Researcher: The target is a TlpA family protein disulfide reductase from Flavobacteriaceae, possibly a single domain of it: MSGKKINSESLKGKPTIINFWFSNCAPCIEEMPLLNEIKSEFGNEVNFISMTFQNQNEVNEFLRAHDFDFTHIVDSKDYIRTFGTFGYPKTLILDKDLVIVEIEKMIPKDTENEEKNKAEFKAQLSEKLNELKKR

The starting nanobody is: QVQLVESGGGLVQAGGSLRLSCAASGISIRDLHLAWYRQDPGKQRALVARILIKGGTGYDDSVKGRFTISRDNAKNTVHLQMNSLKPEDTAVYYCNAIDEEEMESYWGQGTQVTVSS

Modeller: All structures and binding outcomes here are computer predictions, not measurements.

Researcher: Numbering each chain sequentially, what does His33Lys + Asp99Ser do to the nanobody? His33 in CDR1 rests against the target's Phe22 and Asn24, while Asp99 in CDR3 has no lasting contact.

Modeller: Predicted binding is stronger, and this mutant becomes the running best. Lys33 keeps the same partners and Ser99 grazes target Phe53. The binder's Glu100 gains a hydrogen bond to the backbone of target Tyr88, while its Glu102 loses a salt bridge to target Arg81. Removing a charge from the acidic CDR3 may help it settle, but either substitution could be responsible.

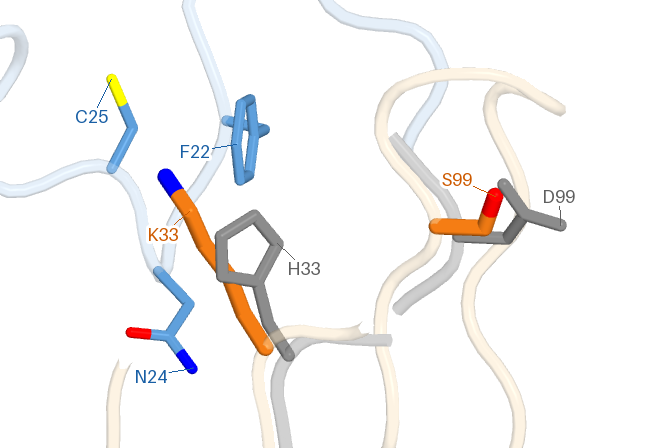
His33Lys + Asp99Ser near target Phe22, Asn24 and Cys25, with old side chains gray, new ones orange and target residues blue. The close-ups each come from a single predicted structure, whose polar contacts are dashed; the text counts only contacts that most of the models share.

Researcher: What about Lys33Tyr + Glu100Ala? Lys33 lies against target Phe22 and Asn24, and Glu100 touches target Phe22 and Tyr88, with that backbone hydrogen bond.

Modeller: The pair is predicted to be beneficial and is carried forward. Tyr33 and Ala100 keep those neighbours, although the hydrogen bond goes. Both positions border the aromatic Phe22, which plausibly prefers a ring and a methyl group to charged side chains.

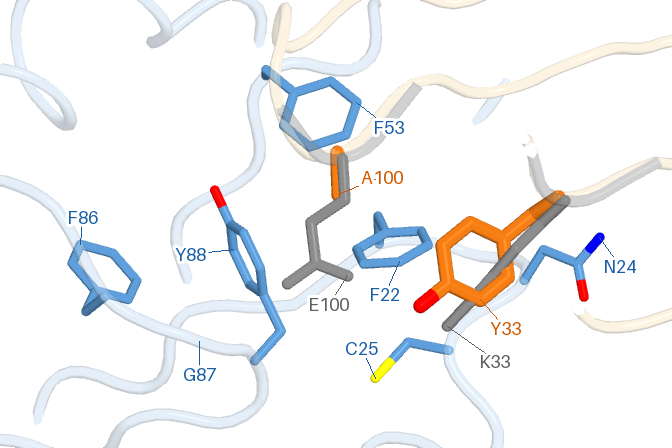
Lys33Tyr + Glu100Ala with target Phe22, Asn24, Phe53 and Tyr88.

Researcher: And Ala100Leu + Glu104Arg, both in CDR3? Ala100 sits against target Phe22 and Tyr88, and Glu104 forms a salt bridge with target Lys77.

Modeller: Predicted binding is much weaker, so the running best stands. Leu100 also reaches target Phe53, but Arg104 merely brushes that residue and the salt bridge is gone. The binder's Arg45 loses a backbone hydrogen bond to target Glu61 too. Placing a positive charge near Lys77 is a likely cost.

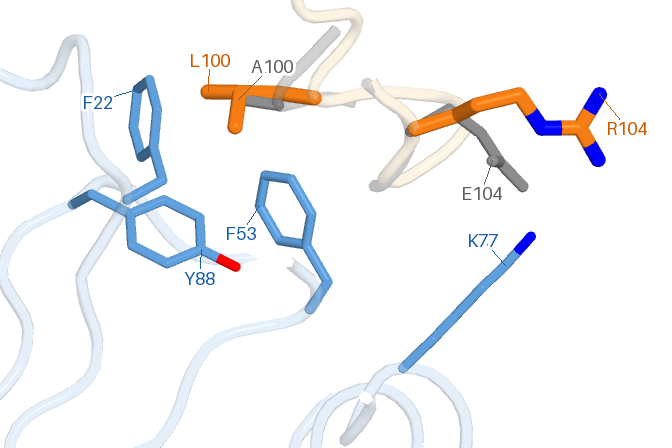
Ala100Leu + Glu104Arg with target Phe22, Phe53, Lys77 and Tyr88.

Researcher: How does Ala100Met + Glu104Arg compare, replacing the same alanine and salt-bridging glutamate?

Modeller: It is predicted to be strongly deleterious and is dropped. Flexible Met100 touches target Phe22, Phe53 and Tyr88 just as leucine does, and the link to Lys77 is again lost. The shared charge reversal is the simplest explanation, though crowding at position 100 remains possible.

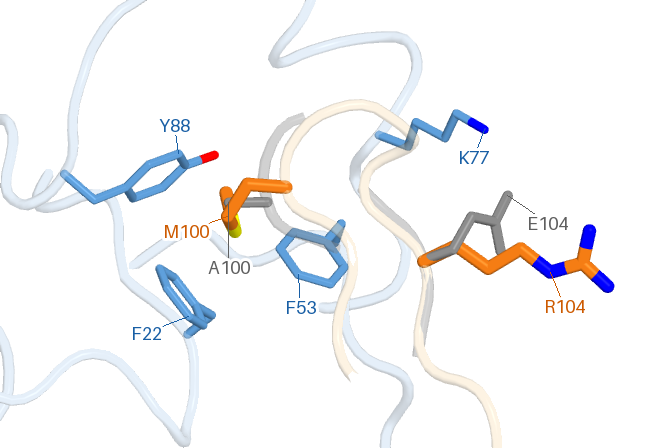
Ala100Met + Glu104Arg with target Phe22, Phe53, Lys77 and Tyr88.

Researcher: Take Tyr33Ser + Leu52His. Tyr33 covers target Phe22 and Asn24, and Leu52 in CDR2 touches target Ala26.

Modeller: Predicted binding is far weaker than for the running best. Ser33 hydrogen-bonds to Asn24 but leaves Phe22, while His52 touches Ala26 and Pro27 of the target. Other contacts shift: the binder's Asn96 gains a hydrogen bond to Asn24, its Leu34 loses one, and its Gln44 and Arg45 loosen their hold on target Glu61. The new polar contacts may not repay the lost aromatic packing.

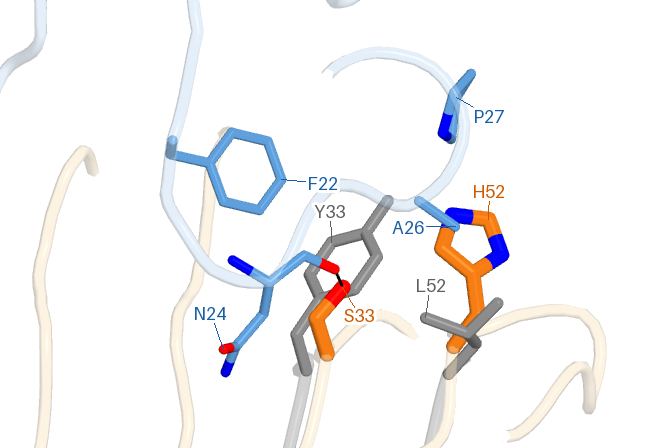
Tyr33Ser + Leu52His with target Phe22, Asn24, Ala26 and Pro27.

Researcher: What happens with Asn96His + Met103Val in CDR3? Asn96 only skims target Glu58, whereas Met103 nestles among target Phe53, Lys77, Ile80 and Arg81.

Modeller: This mutant is predicted to be highly deleterious and is not kept. It has no reliable modelled placement, so its contacts are unknown. Valine, short and branched near the backbone, may fail to fill methionine's space, but the bulkier His96 could also interfere.

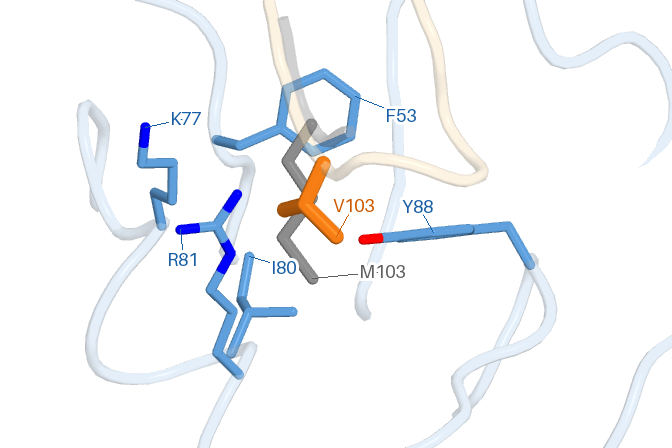
Met103Val with target Phe53, Lys77, Ile80 and Arg81.

Researcher: And Leu52Val + Ile98Trp? Leu52 meets target Ala26, and Ile98 in CDR3 lies against target Phe22 and Phe53.

Modeller: Predicted binding is much weaker, with no trustworthy arrangement of the complex, and the running best is unchanged. Tryptophan may be too large for the space beside those phenylalanines, although its effect cannot be separated from valine's.

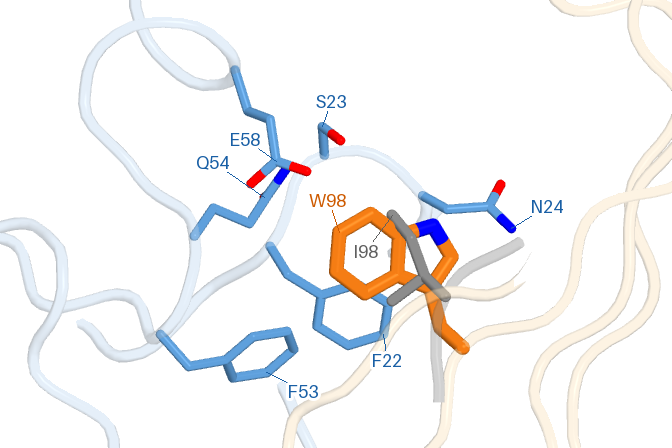
Leu52Val's companion substitution Ile98Trp with target Phe22, Asn24 and Phe53.

Researcher: What of Arg50His + Glu101Leu? Arg50 in CDR2 leans on target Asn24, and Glu101 in CDR3 is only marginally in touch with target Arg81.

Modeller: Together they are predicted to be very deleterious and are set aside. The binder's position is uncertain, leaving no contacts to explain the result. Histidine lacks arginine's reach, and leucine removes a negative charge near Arg81, so either might matter.

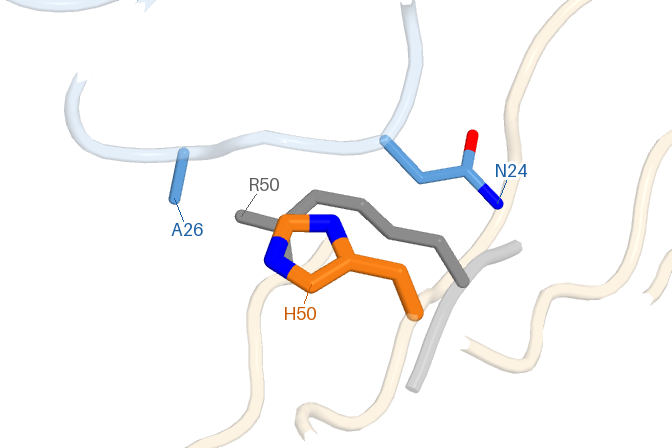
Arg50His with target Asn24 and Ala26.

Researcher: Consider Tyr33Gln + Ala35Thr in CDR1. Tyr33 contacts target Phe22 and Asn24, and Ala35 just brushes Asn24.

Modeller: Here predicted binding is far weaker, and the running best stays. No dependable complex emerges. My inference is that glutamine offers Phe22 a poorer surface than tyrosine does, or that threonine crowds the area around Asn24.

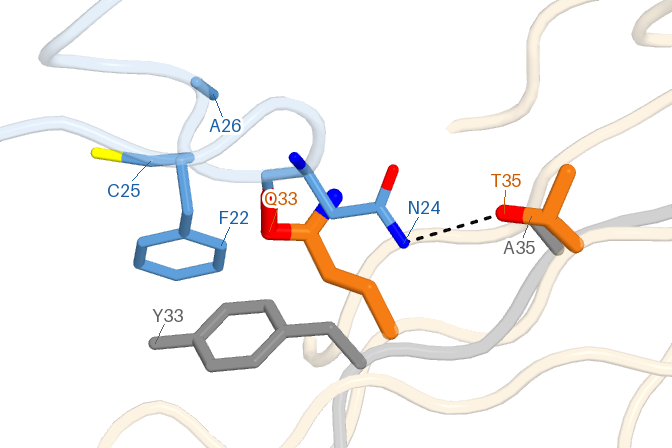
Tyr33Gln + Ala35Thr with target Phe22, Asn24, Cys25 and Ala26.

Researcher: How does Arg50Asn + Met103Ile fare? Arg50 adjoins target Asn24, and Met103 occupies the patch formed by target Phe53, Lys77, Ile80 and Arg81.

Modeller: It is predicted to be strongly deleterious and is discarded, again without a convincing placement. Isoleucine is hydrophobic but, like valine, branches next to the backbone and may fit poorly. Shortening Arg50 could equally be the cause.

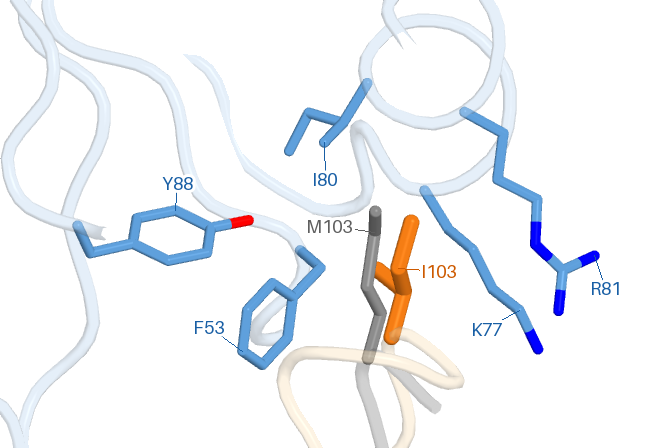
Met103Ile with target Phe53, Lys77, Ile80 and Arg81.

Researcher: What about Glu102Leu + Met103Leu? Glu102 hydrogen-bonds through its backbone to target Lys77, and Met103 fills that same patch.

Modeller: The combination is predicted to be neutral, so it does not replace the running best. Leu102's backbone bonds to target Arg81 instead. Leu103 retains methionine's partners and adds target Tyr88. Branching farther from the backbone may suit this site better than valine or isoleucine does, although each comes with a different second substitution.

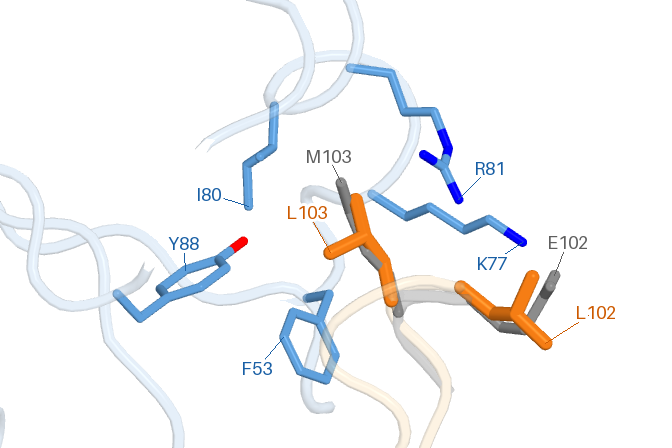
Glu102Leu + Met103Leu with target Phe53, Lys77, Ile80, Arg81 and Tyr88.

Researcher: And Tyr33His + Ser105Gly? Tyr33 sits on target Phe22 and Asn24, while Ser105 in CDR3 hydrogen-bonds to target Glu58.

Modeller: Predicted binding is much weaker, the binder cannot be placed with confidence, and the mutant is dropped. His33 makes contact in the starting design, so histidine can be accommodated. Glycine removes the hydroxyl available to Glu58 and may loosen the loop, perhaps compounding the loss of tyrosine.

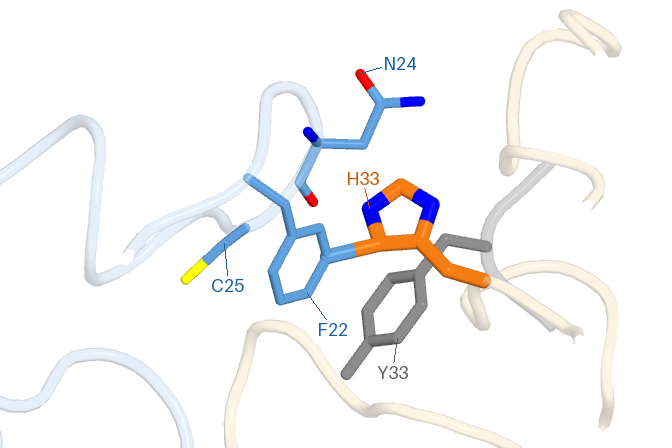
Tyr33His with target Phe22, Asn24 and Cys25.

Researcher: What does Leu34Arg + Ile98Thr do? The backbone of Leu34 in CDR1 hydrogen-bonds to target Asn24, and Ile98 touches target Phe22 and Phe53.

Modeller: This pair is predicted to be highly deleterious, yields no credible complex and is not adopted. Position 34 usually points into a nanobody's core, where arginine could disturb the fold. Threonine also puts a polar group beside the target's aromatic rings.

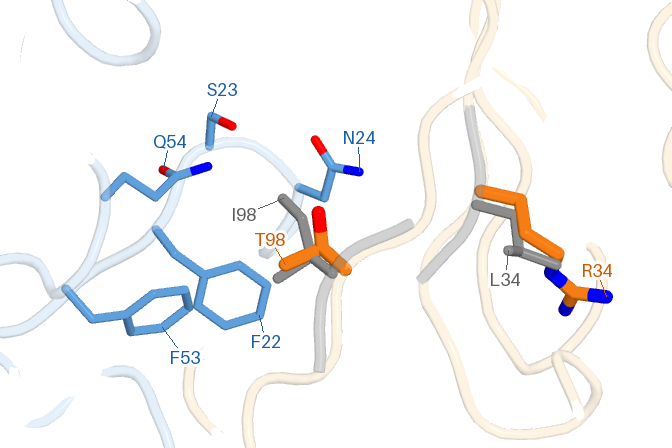
Leu34Arg + Ile98Thr with target Phe22, Asn24 and Phe53.

Researcher: How about Leu52Asp + Glu102Leu? Leu52 rests on target Ala26, and Glu102 has its backbone hydrogen bond to target Lys77.

Modeller: Predicted binding is stronger, making this the running best. Asp52 has no persistent target contact, while Leu102 keeps the backbone bond, which needs no particular side chain. The contacts do not explain the gain. Glu102Leu also appears in the neutral mutant, but neither substitution is seen alone.

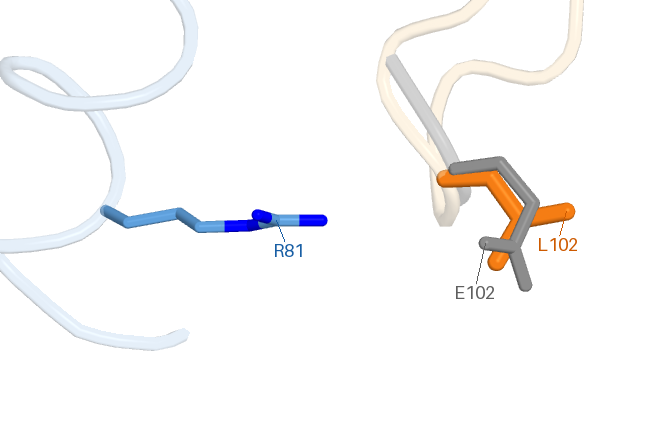
Glu102Leu with target Arg81.

Researcher: And on that background, Tyr33Leu + Arg50Ser? Tyr33 touches target Phe22 and Asn24, and Arg50 also meets Asn24.

Modeller: Predicted binding is far weaker, so the running best holds. Leu33 keeps only Phe22, Ser50 has no steady partner, and the binder's Leu34 loses its backbone bond to Asn24. The binder's Tyr37 and Asn96 now hydrogen-bond to Asn24, and its Ile98 touches it. As with Ser33, rearranged contacts around Asn24 seem a poor replacement for the originals.

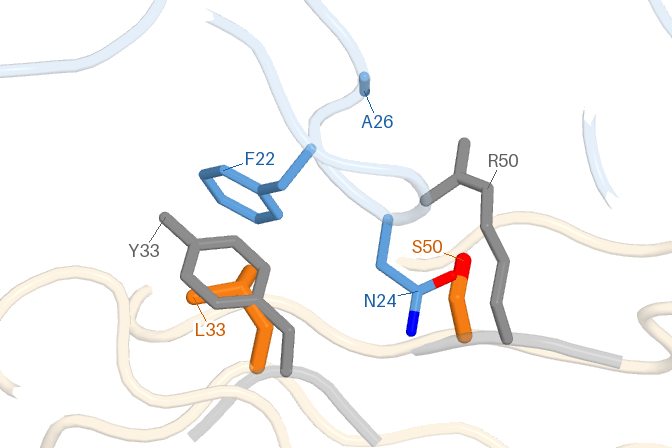
Tyr33Leu + Arg50Ser with target Phe22, Asn24 and Ala26.

Researcher: Which design is best overall?

Modeller: The one carrying His33Tyr + Leu52Asp + Asp99Ser + Glu100Ala + Glu102Leu. Its predicted binding is much stronger than the starting nanobody's, and its interface is modelled with confidence: QVQLVESGGGLVQAGGSLRLSCAASGISIRDLYLAWYRQDPGKQRALVARIDIKGGTGYDDSVKGRFTISRDNAKNTVHLQMNSLKPEDTAVYYCNAISAELMESYWGQGTQVTVSS

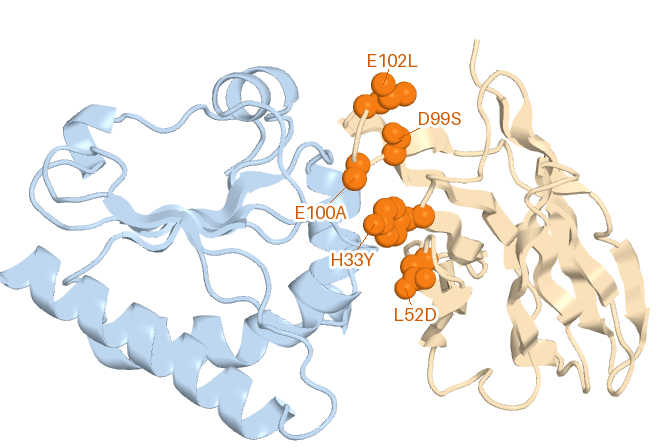
The whole final complex, with the target pale blue, the binder pale orange and side chains that differ from the start as orange spheres.

Researcher: What does this target want from a binder?

Modeller: The predictions favor uncharged packing against the target's Phe22, Phe53 and Tyr88, supplied by the binder's Tyr33, Ile98 and Ala100. They favor methionine, or possibly leucine, at binder position 103, against target Phe53, Lys77, Ile80 and Arg81. Target Asn24 is held by the binder's Tyr33, long Arg50 and Leu34 backbone.

Around these, the favored designs keep complementary polar partners: binder Glu104 and the backbone at 102 for target Lys77, binder Ser105 and framework Trp107 for target Glu58, and framework Arg45 for target Glu61, with Gln44 beside target Arg64. Binder position 52 needs no direct contact.

The predictions disfavor mutants that reverse the charge at 104, put valine or isoleucine at 103, shorten Arg50, replace Tyr33, or make 98 bulky or polar. Every substitution comes paired with another, so these preferences are inferences about individual positions.